Researcher: The target is a DUF4440 domain-containing protein from Verrucomicrobiota, and the binder is a nanobody, each numbered sequentially along its chain.

Target: MFGKQLFKDKYNKMTGYTQPTLWCNELNAGNLEPLLECYSNDAILFATFKAEPITTPQGIRDYFTAFLAREEAGVKFDESTTIQHDISENVYSCNGLYEFFYCENEELIRHAARFTFIVEVDHKHLIRHHHSSIIPT

Starting nanobody: EVQLVESGGGVVQPGGSLRLSCVASRIASIYSAKAWYRQTPGNQRDWLATILFNGVAGYADSVKGRFTVSRDNAKNTVYLQMNSLRPEDTALYYCRDRAYNYWGQGTLVTVSS

This is the structural model for those sequences.
Amino acid sequence: MFGKQLFKDKYNKMTGYTQPTLWCNELNAGNLEPLLECYSNDAILFATFKAEPITTPQGIRDYFTAFLAREEAGVKFDESTTIQHDISENVYSCNGLYEFFYCENEELIRHAARFTFIVEVDHKHLIRHHHSSIIPT
Amino acid sequence: EVQLVESGGGVVQPGGSLRLSCVASRIASIYSAKAWYRQTPGNQRDWLATILFNGVAGYADSVKGRFTVSRDNAKNTVYLQMNSLRPEDTALYYCRDRAYNYWGQGTLVTVSS
């Protein structure tokens, strides 16, 4: 695939992963507006800490506003588990494990979770679908 | 890089009020969450509040109802309004920028009779 090979080479040389790398950086900086801009207007979010899917931009905003207002809230990706799957020339998924964390009553709280991002390729790399679930115990 | 300058500390009697300011010198940090911490002698830094770009804030239980964090995005400035001050609020107060994990120099608040 000539076009796919050129895109892959260019992408790998510049950033590694466009998503979820951008999403991760914005979340860990507490950059609410840039984080929300990672999502398409029609994105679906199955959030780690909410049972029901979130299907509106305002719902996604409310979810991350609450999370980011916590003490030291962030995420750590296990990059050794991250797998990109090219679905088409314009769509890829990123899959793997990460851990959400925040402090509560001076204690670091960690929540290990599994993620899938479905991303539309163009110069924006918008997230159309994000699933995050707690790892079974 | 990002520089944070806290100000507004001073000496105040119990029950008094102070407003602290934190001015960020770099426009690139305007979207980042900012947080206030304090440190008393012999103790670790305690988180007080976090404020997001849209003005939504979270507070430690120890200061809820007495302290209010706010921001003026046009001035790239964050404030901590401290009311009903107590001697145990005596501390060095720090501002932090989440994007760069940078601490300011701190501003001293002394509450004494």

How does it sit?

Modeller: Every structure and outcome here is computed, not measured. In CDR1, binder S32 and A33 hydrogen-bond to the target's A29–N31 stretch. In CDR2, L52 and V56 rest on the helix bearing target T65, while F53 lies against target E33. In CDR3, R96 forms a salt bridge with target E72, and R98 bonds to the backbone of target N28 and A73. Framework Y37 and W47 meet the target's E71–E72 loop.

Researcher: Each round mutates the best design so far, the parent. Is predicted binding tighter or looser after A57T and G58A?

Modeller: Looser, so the parent stays. Both CDR2 positions only graze target A69 beforehand, and the variant has no reliable pose. Each mutation adds bulk, but such faint contacts don't explain the loss.

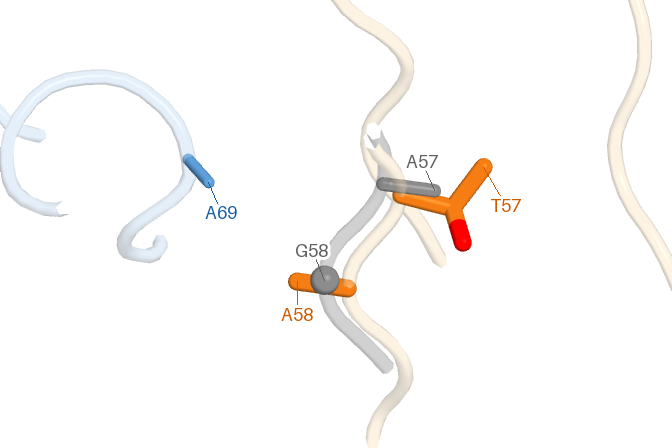
A57T and G58A near target A69, with old side chains gray, new ones orange and target residues blue. Each close-up shows one of several predicted models, with close polar atoms joined by dashes; only those that persist from model to model count as bonds in the text.

Researcher: If we make L52W and F53D, do we lose predicted affinity?

Modeller: Yes, it falls sharply, and both are discarded. Binder L52 fits against target T65 and L68, and F53 against E33; afterwards the placement is uncertain. Tryptophan may be too large for the leucine's space, though the two mutations can't be separated here.

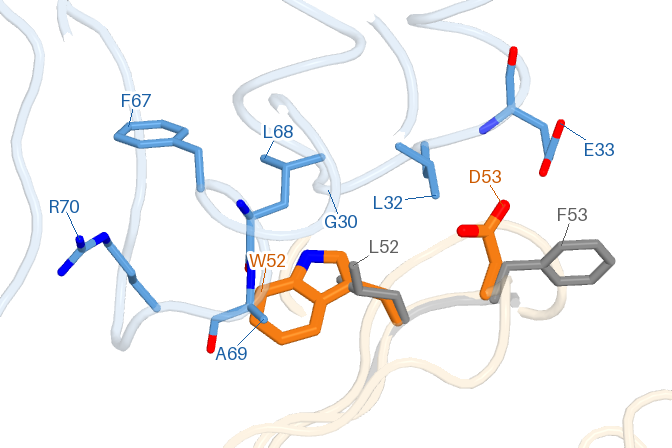
L52W and F53D overlaid on the parent's pose, near target L32, E33 and L68.

Researcher: Choose one label for the predicted effect of S32T with V56S: beneficial, detrimental or neutral.

Modeller: Strongly detrimental, so we keep the parent. Binder S32 makes a backbone hydrogen bond to target N31, and V56 touches target T65. The variant finds no dependable position. Threonine's branch could crowd CDR1, or serine could give up useful nonpolar contact.

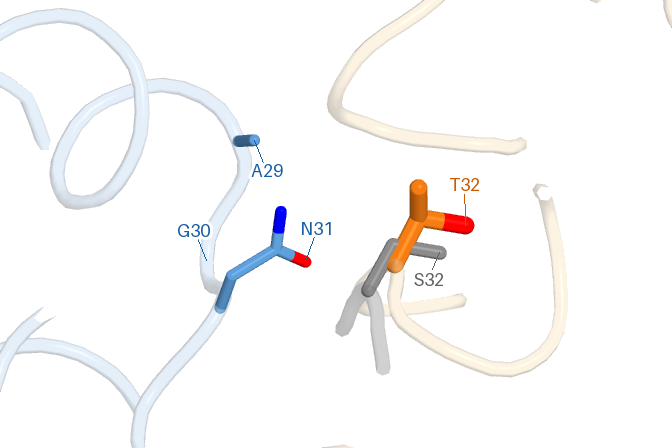
S32T beside target A29, G30 and N31.

Researcher: Tighter or looser in the model after F53D and Y100N?

Modeller: Much tighter, and this becomes the parent. Where F53 simply leans on target E33, D53 touches L32 and hydrogen-bonds to the E33 backbone, despite the nearby like charge. Binder position 100, in CDR3, has no lasting contact either way. R98 also shifts, trading its bond to target A73 for bonds to the L68 and R70 backbone. Aspartate's new bond plausibly helps, which would point to L52W as the earlier problem, but Y100N may contribute.

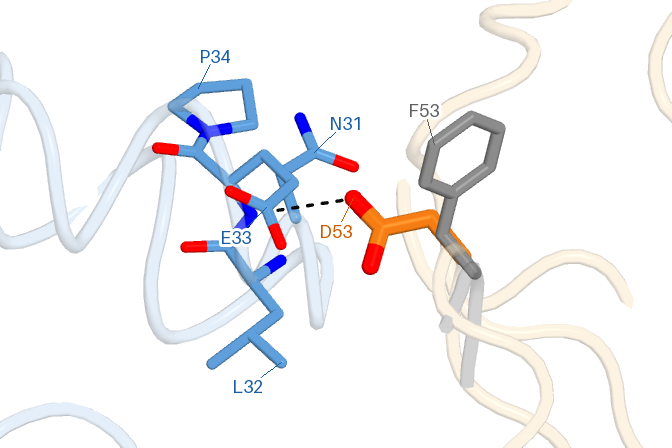
F53D among target N31, L32, E33 and P34.

Researcher: Do Y31F and A99L cost us predicted affinity?

Modeller: Yes, a great deal, and neither is kept. Binder Y31 lies across target N31, E33 and P34, and A99 sits against target A29. With a hydroxyl gone from one and bulk added to the other, the model cannot place the nanobody with confidence. Leucine may overfill the space by A29.

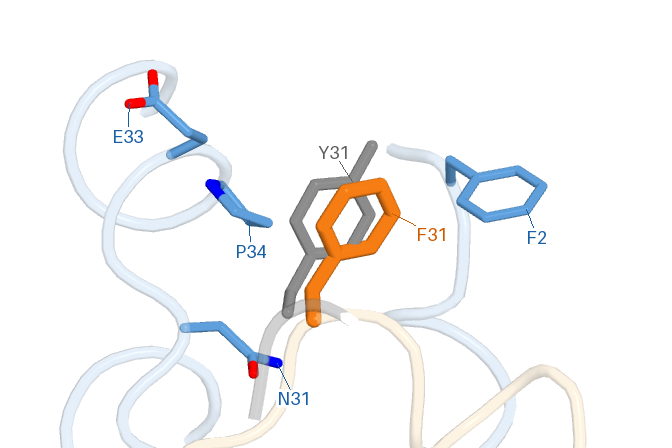
Y31F near target N31, E33 and P34.

Researcher: How would you label the prediction for S32G with G58A?

Modeller: Beneficial, and both carry forward. Binder G32 keeps the bond to target N31, which needs only backbone, and A58's methyl makes firmer contact with target A69 than glycine does. Elsewhere, Y37 gains a hydrogen bond to target E71 and R98 settles against E72, while Y31 loses its packing. G58A is evidently tolerable in this setting, though its share of the gain is unknown.

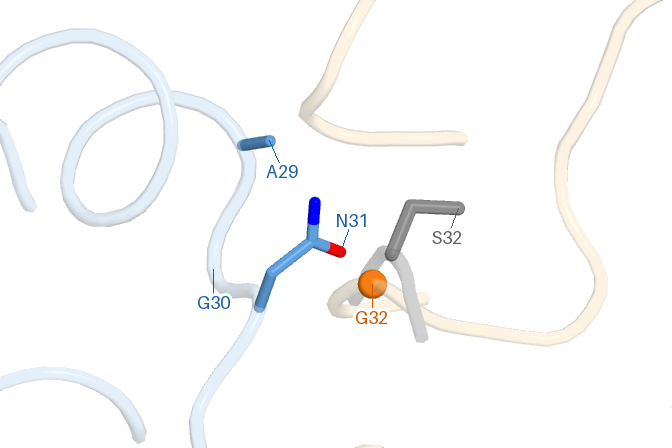
S32G beside target A29, G30 and N31.

Researcher: Is binding expected to tighten or loosen with N54K and R98K?

Modeller: To loosen greatly, so the parent stands. Binder N54 touches target L32. R98 lies against target N28, A29 and E72 and bonds to the backbone of L68 and R70. The variant's pose is unresolved. Lysine keeps the charge but lacks arginine's broad, flat set of hydrogen-bond donors, a likely cause, although N54K could also hurt.

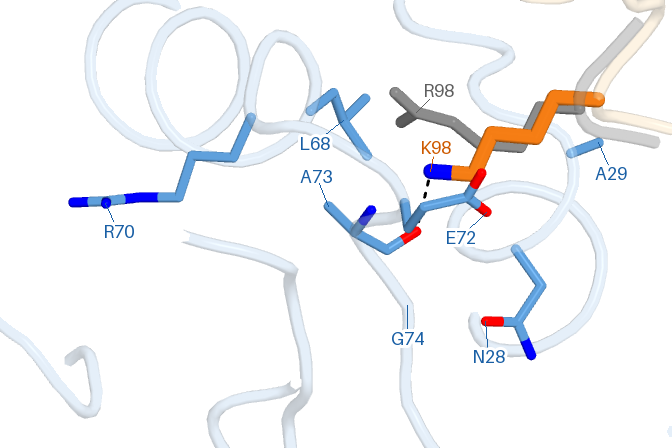
R98K surrounded by target N28, A29, L68, R70 and E72.

Researcher: If we make T50W and D53Y, does computed affinity drop?

Modeller: Yes, steeply, and we set them aside. Binder T50, in CDR2, meets target A69, and D53 bonds to the backbone of target L32 and E33. No convincing complex emerges with the two large rings, which may crowd the interface while sacrificing aspartate's bonds.

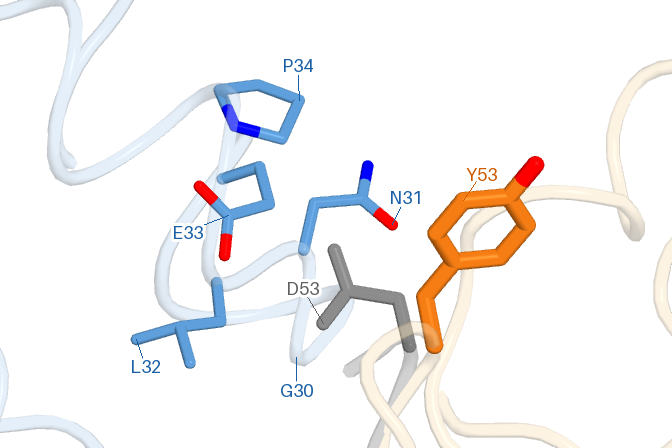
D53Y overlaid on the parent's pose, near target N31, L32 and E33.

Researcher: Beneficial, detrimental or neutral in the predictions: T50S with D53F?

Modeller: Heavily detrimental, with no trustworthy pose, so the parent is unchanged. Serine removes a methyl beside target A69. Phenylalanine restores the starting residue, whose side chain cannot hydrogen-bond to the backbone of target L32 and E33. Either loss could matter.

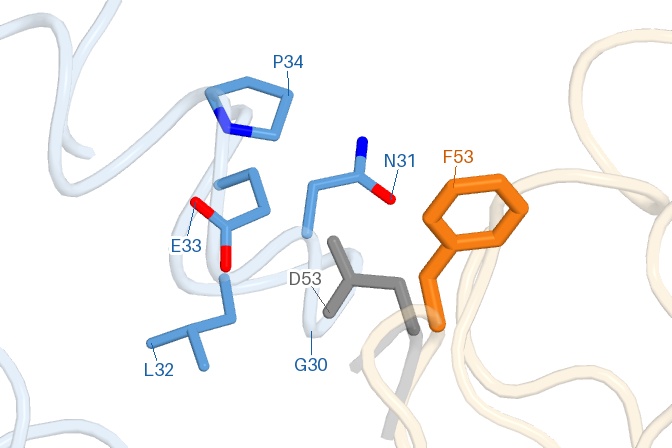
D53F overlaid on the parent's pose, near target N31, L32 and E33.

Researcher: Tighter or looser modelled binding after R98Y and A99V?

Modeller: Far looser, and both are dropped. The variant has no well-defined position. Tyrosine probably cannot reproduce binder R98's bonds to the backbone of target L68 and R70, and valine enlarges the residue facing target A29. Both positions have now been changed twice without benefit, though always with a partner mutation.

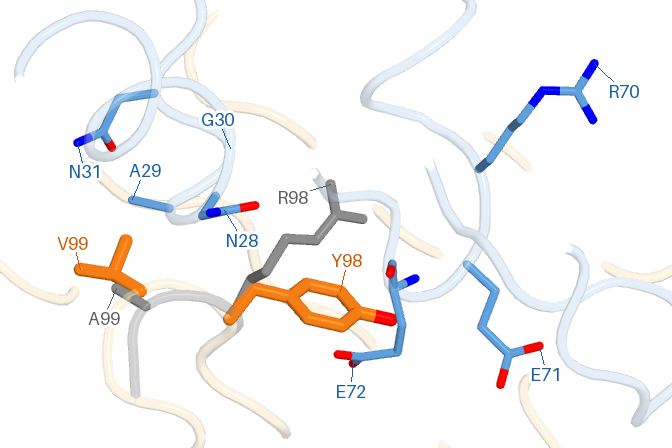
R98Y and A99V overlaid on the parent's pose, near target N28, A29 and E72.

Researcher: With N101S and Y102L, do we lose predicted affinity?

Modeller: No, we gain it, and this is the new parent. Neither CDR3 position touches the target consistently, before or after, and binder Y37 actually loses its hydrogen bond to target E72. The contacts don't explain the improvement.

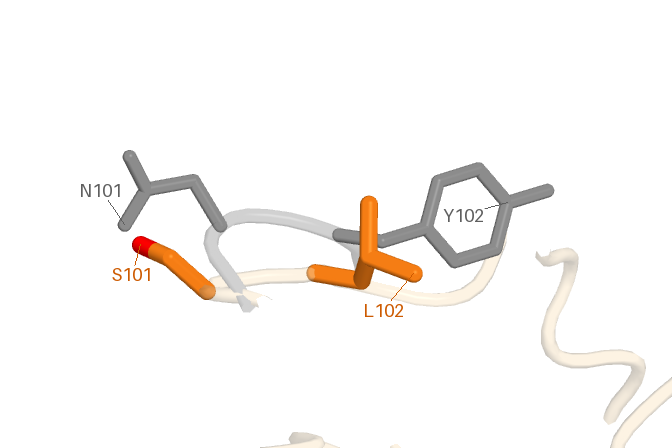
N101S and Y102L, with no target residue close enough to be drawn.

Researcher: Which label fits the prediction for D53I with N54V?

Modeller: Severely detrimental, so we stay with the parent. Binder D53 nestles against target N31 and L32 and bonds to the L32 and E33 backbone, while N54 only brushes target L32, E33 and R61. The variant cannot be placed reliably. Two branched hydrocarbon side chains presumably leave these polar groups without partners.

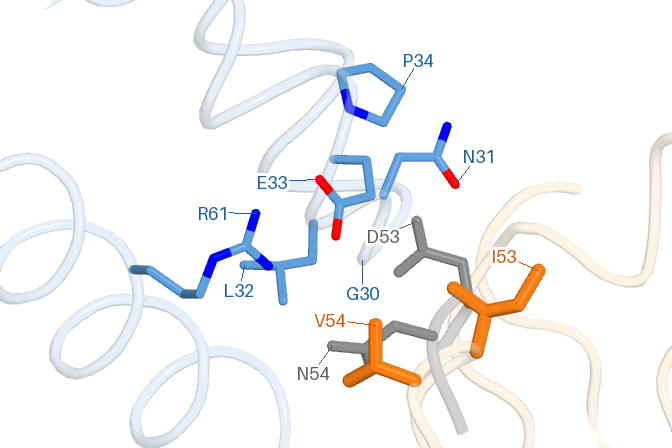
D53I and N54V near target L32, E33 and R61.

Researcher: Does the model give tighter or looser binding after Y31T and T50L?

Modeller: Tighter, and both join the parent. Binder Y31 by now hardly reaches target N31, whereas the shorter T31 hydrogen-bonds to it. L50 keeps the contact with target A69, offering that methyl a fully nonpolar neighbor, and R96 gains packing against target E72. Both mutations make chemical sense, and the credit can't be divided.

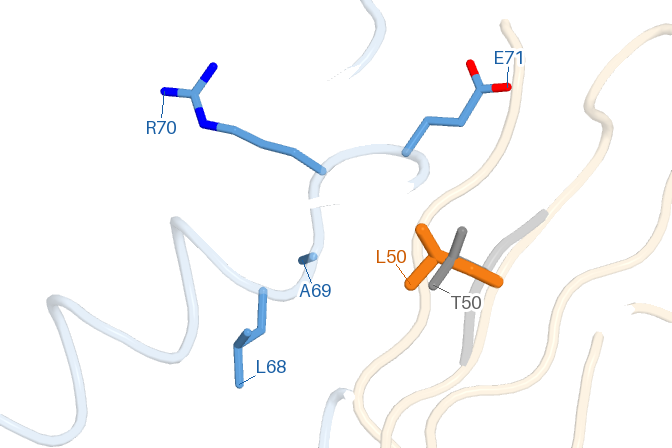
T50L near target L68, A69 and R70, with the earlier binder overlaid on the variant's pose.

Researcher: If we make L50D and D53L, is predicted affinity lost?

Modeller: Yes, a lot of it, and neither carries forward. The binding arrangement becomes uncertain. The pair puts a charge against nonpolar target A69 and a hydrocarbon where binder D53 bonds to the L32 and E33 backbone, so both sites look mismatched.

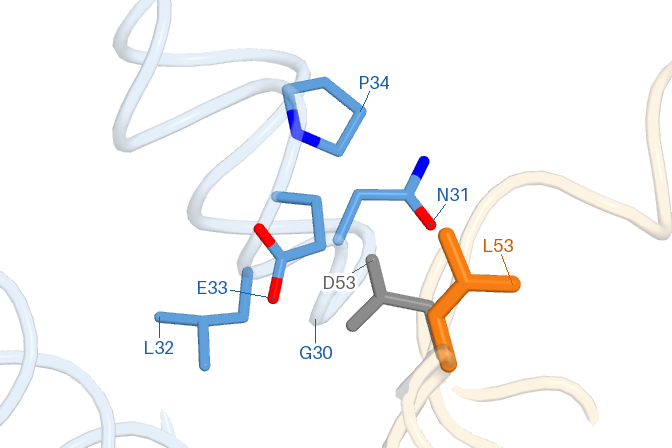
D53L overlaid on the parent's pose, near target N31, L32 and E33.

Researcher: Choose a label for the predicted effect of T31W with V56Q.

Modeller: Strongly detrimental, and the parent is retained. Binder W31 only skims target N31, losing threonine's hydrogen bond. Q56 makes glancing contact with target L32 and T65, where valine sits snugly on T65. Binder N54 also loses a hydrogen bond to target E33. Both larger side chains appear to fit less well.

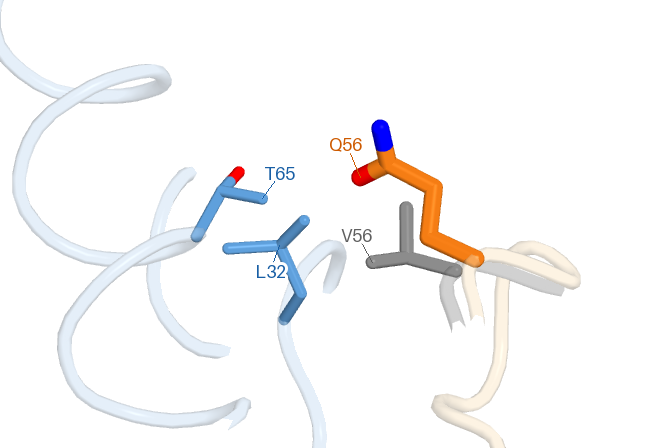
V56Q near target L32 and T65.

Researcher: Which design is best overall?

Modeller: The one carrying Y31T, S32G, T50L, F53D, G58A, Y100N, N101S and Y102L. It has a confidently modelled interface and is predicted to bind far better than the start.

Final nanobody: EVQLVESGGGVVQPGGSLRLSCVASRIASITGAKAWYRQTPGNQRDWLALILDNGVAAYADSVKGRFTVSRDNAKNTVYLQMNSLRPEDTALYYCRDRANSLWGQGTLVTVSS

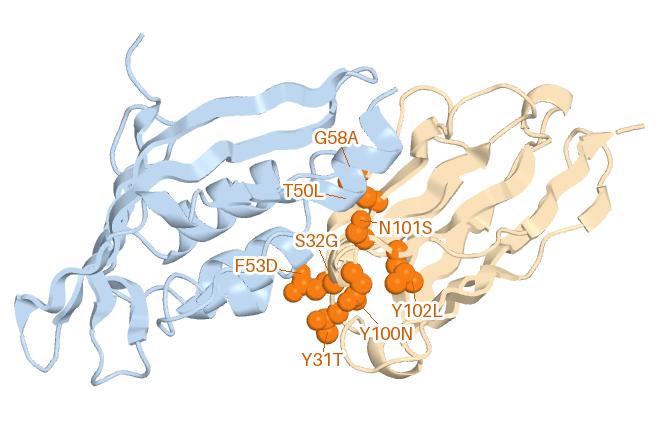
The final complex, target pale blue and binder pale orange, with side chains that differ from the start as orange spheres.

Researcher: What does this target want from a binder?

Modeller: Mutations come in pairs, so individual preferences are inferences. Along the target's A29–E33 stretch, the predictions favor small residues and hydrogen bonding: binder T31 and G32 to N31, A33 to the A29 backbone, D53 to the L32 and E33 backbone, and N54 to E33.

On the target helix from T65 to A69, they favor moderately sized nonpolar side chains: binder L50, L52 and V56. At the following loop, they favor binder R96 paired with E72, R98 bonded to the L68 and R70 backbone, and aromatic Y37 and W47 against E71. Binder R96 and W103 also cover target F7.

They argue against replacing binder R98, enlarging A99, making position 53 hydrophobic, putting a charge at 50, or introducing tryptophan at 31, 50 or 52.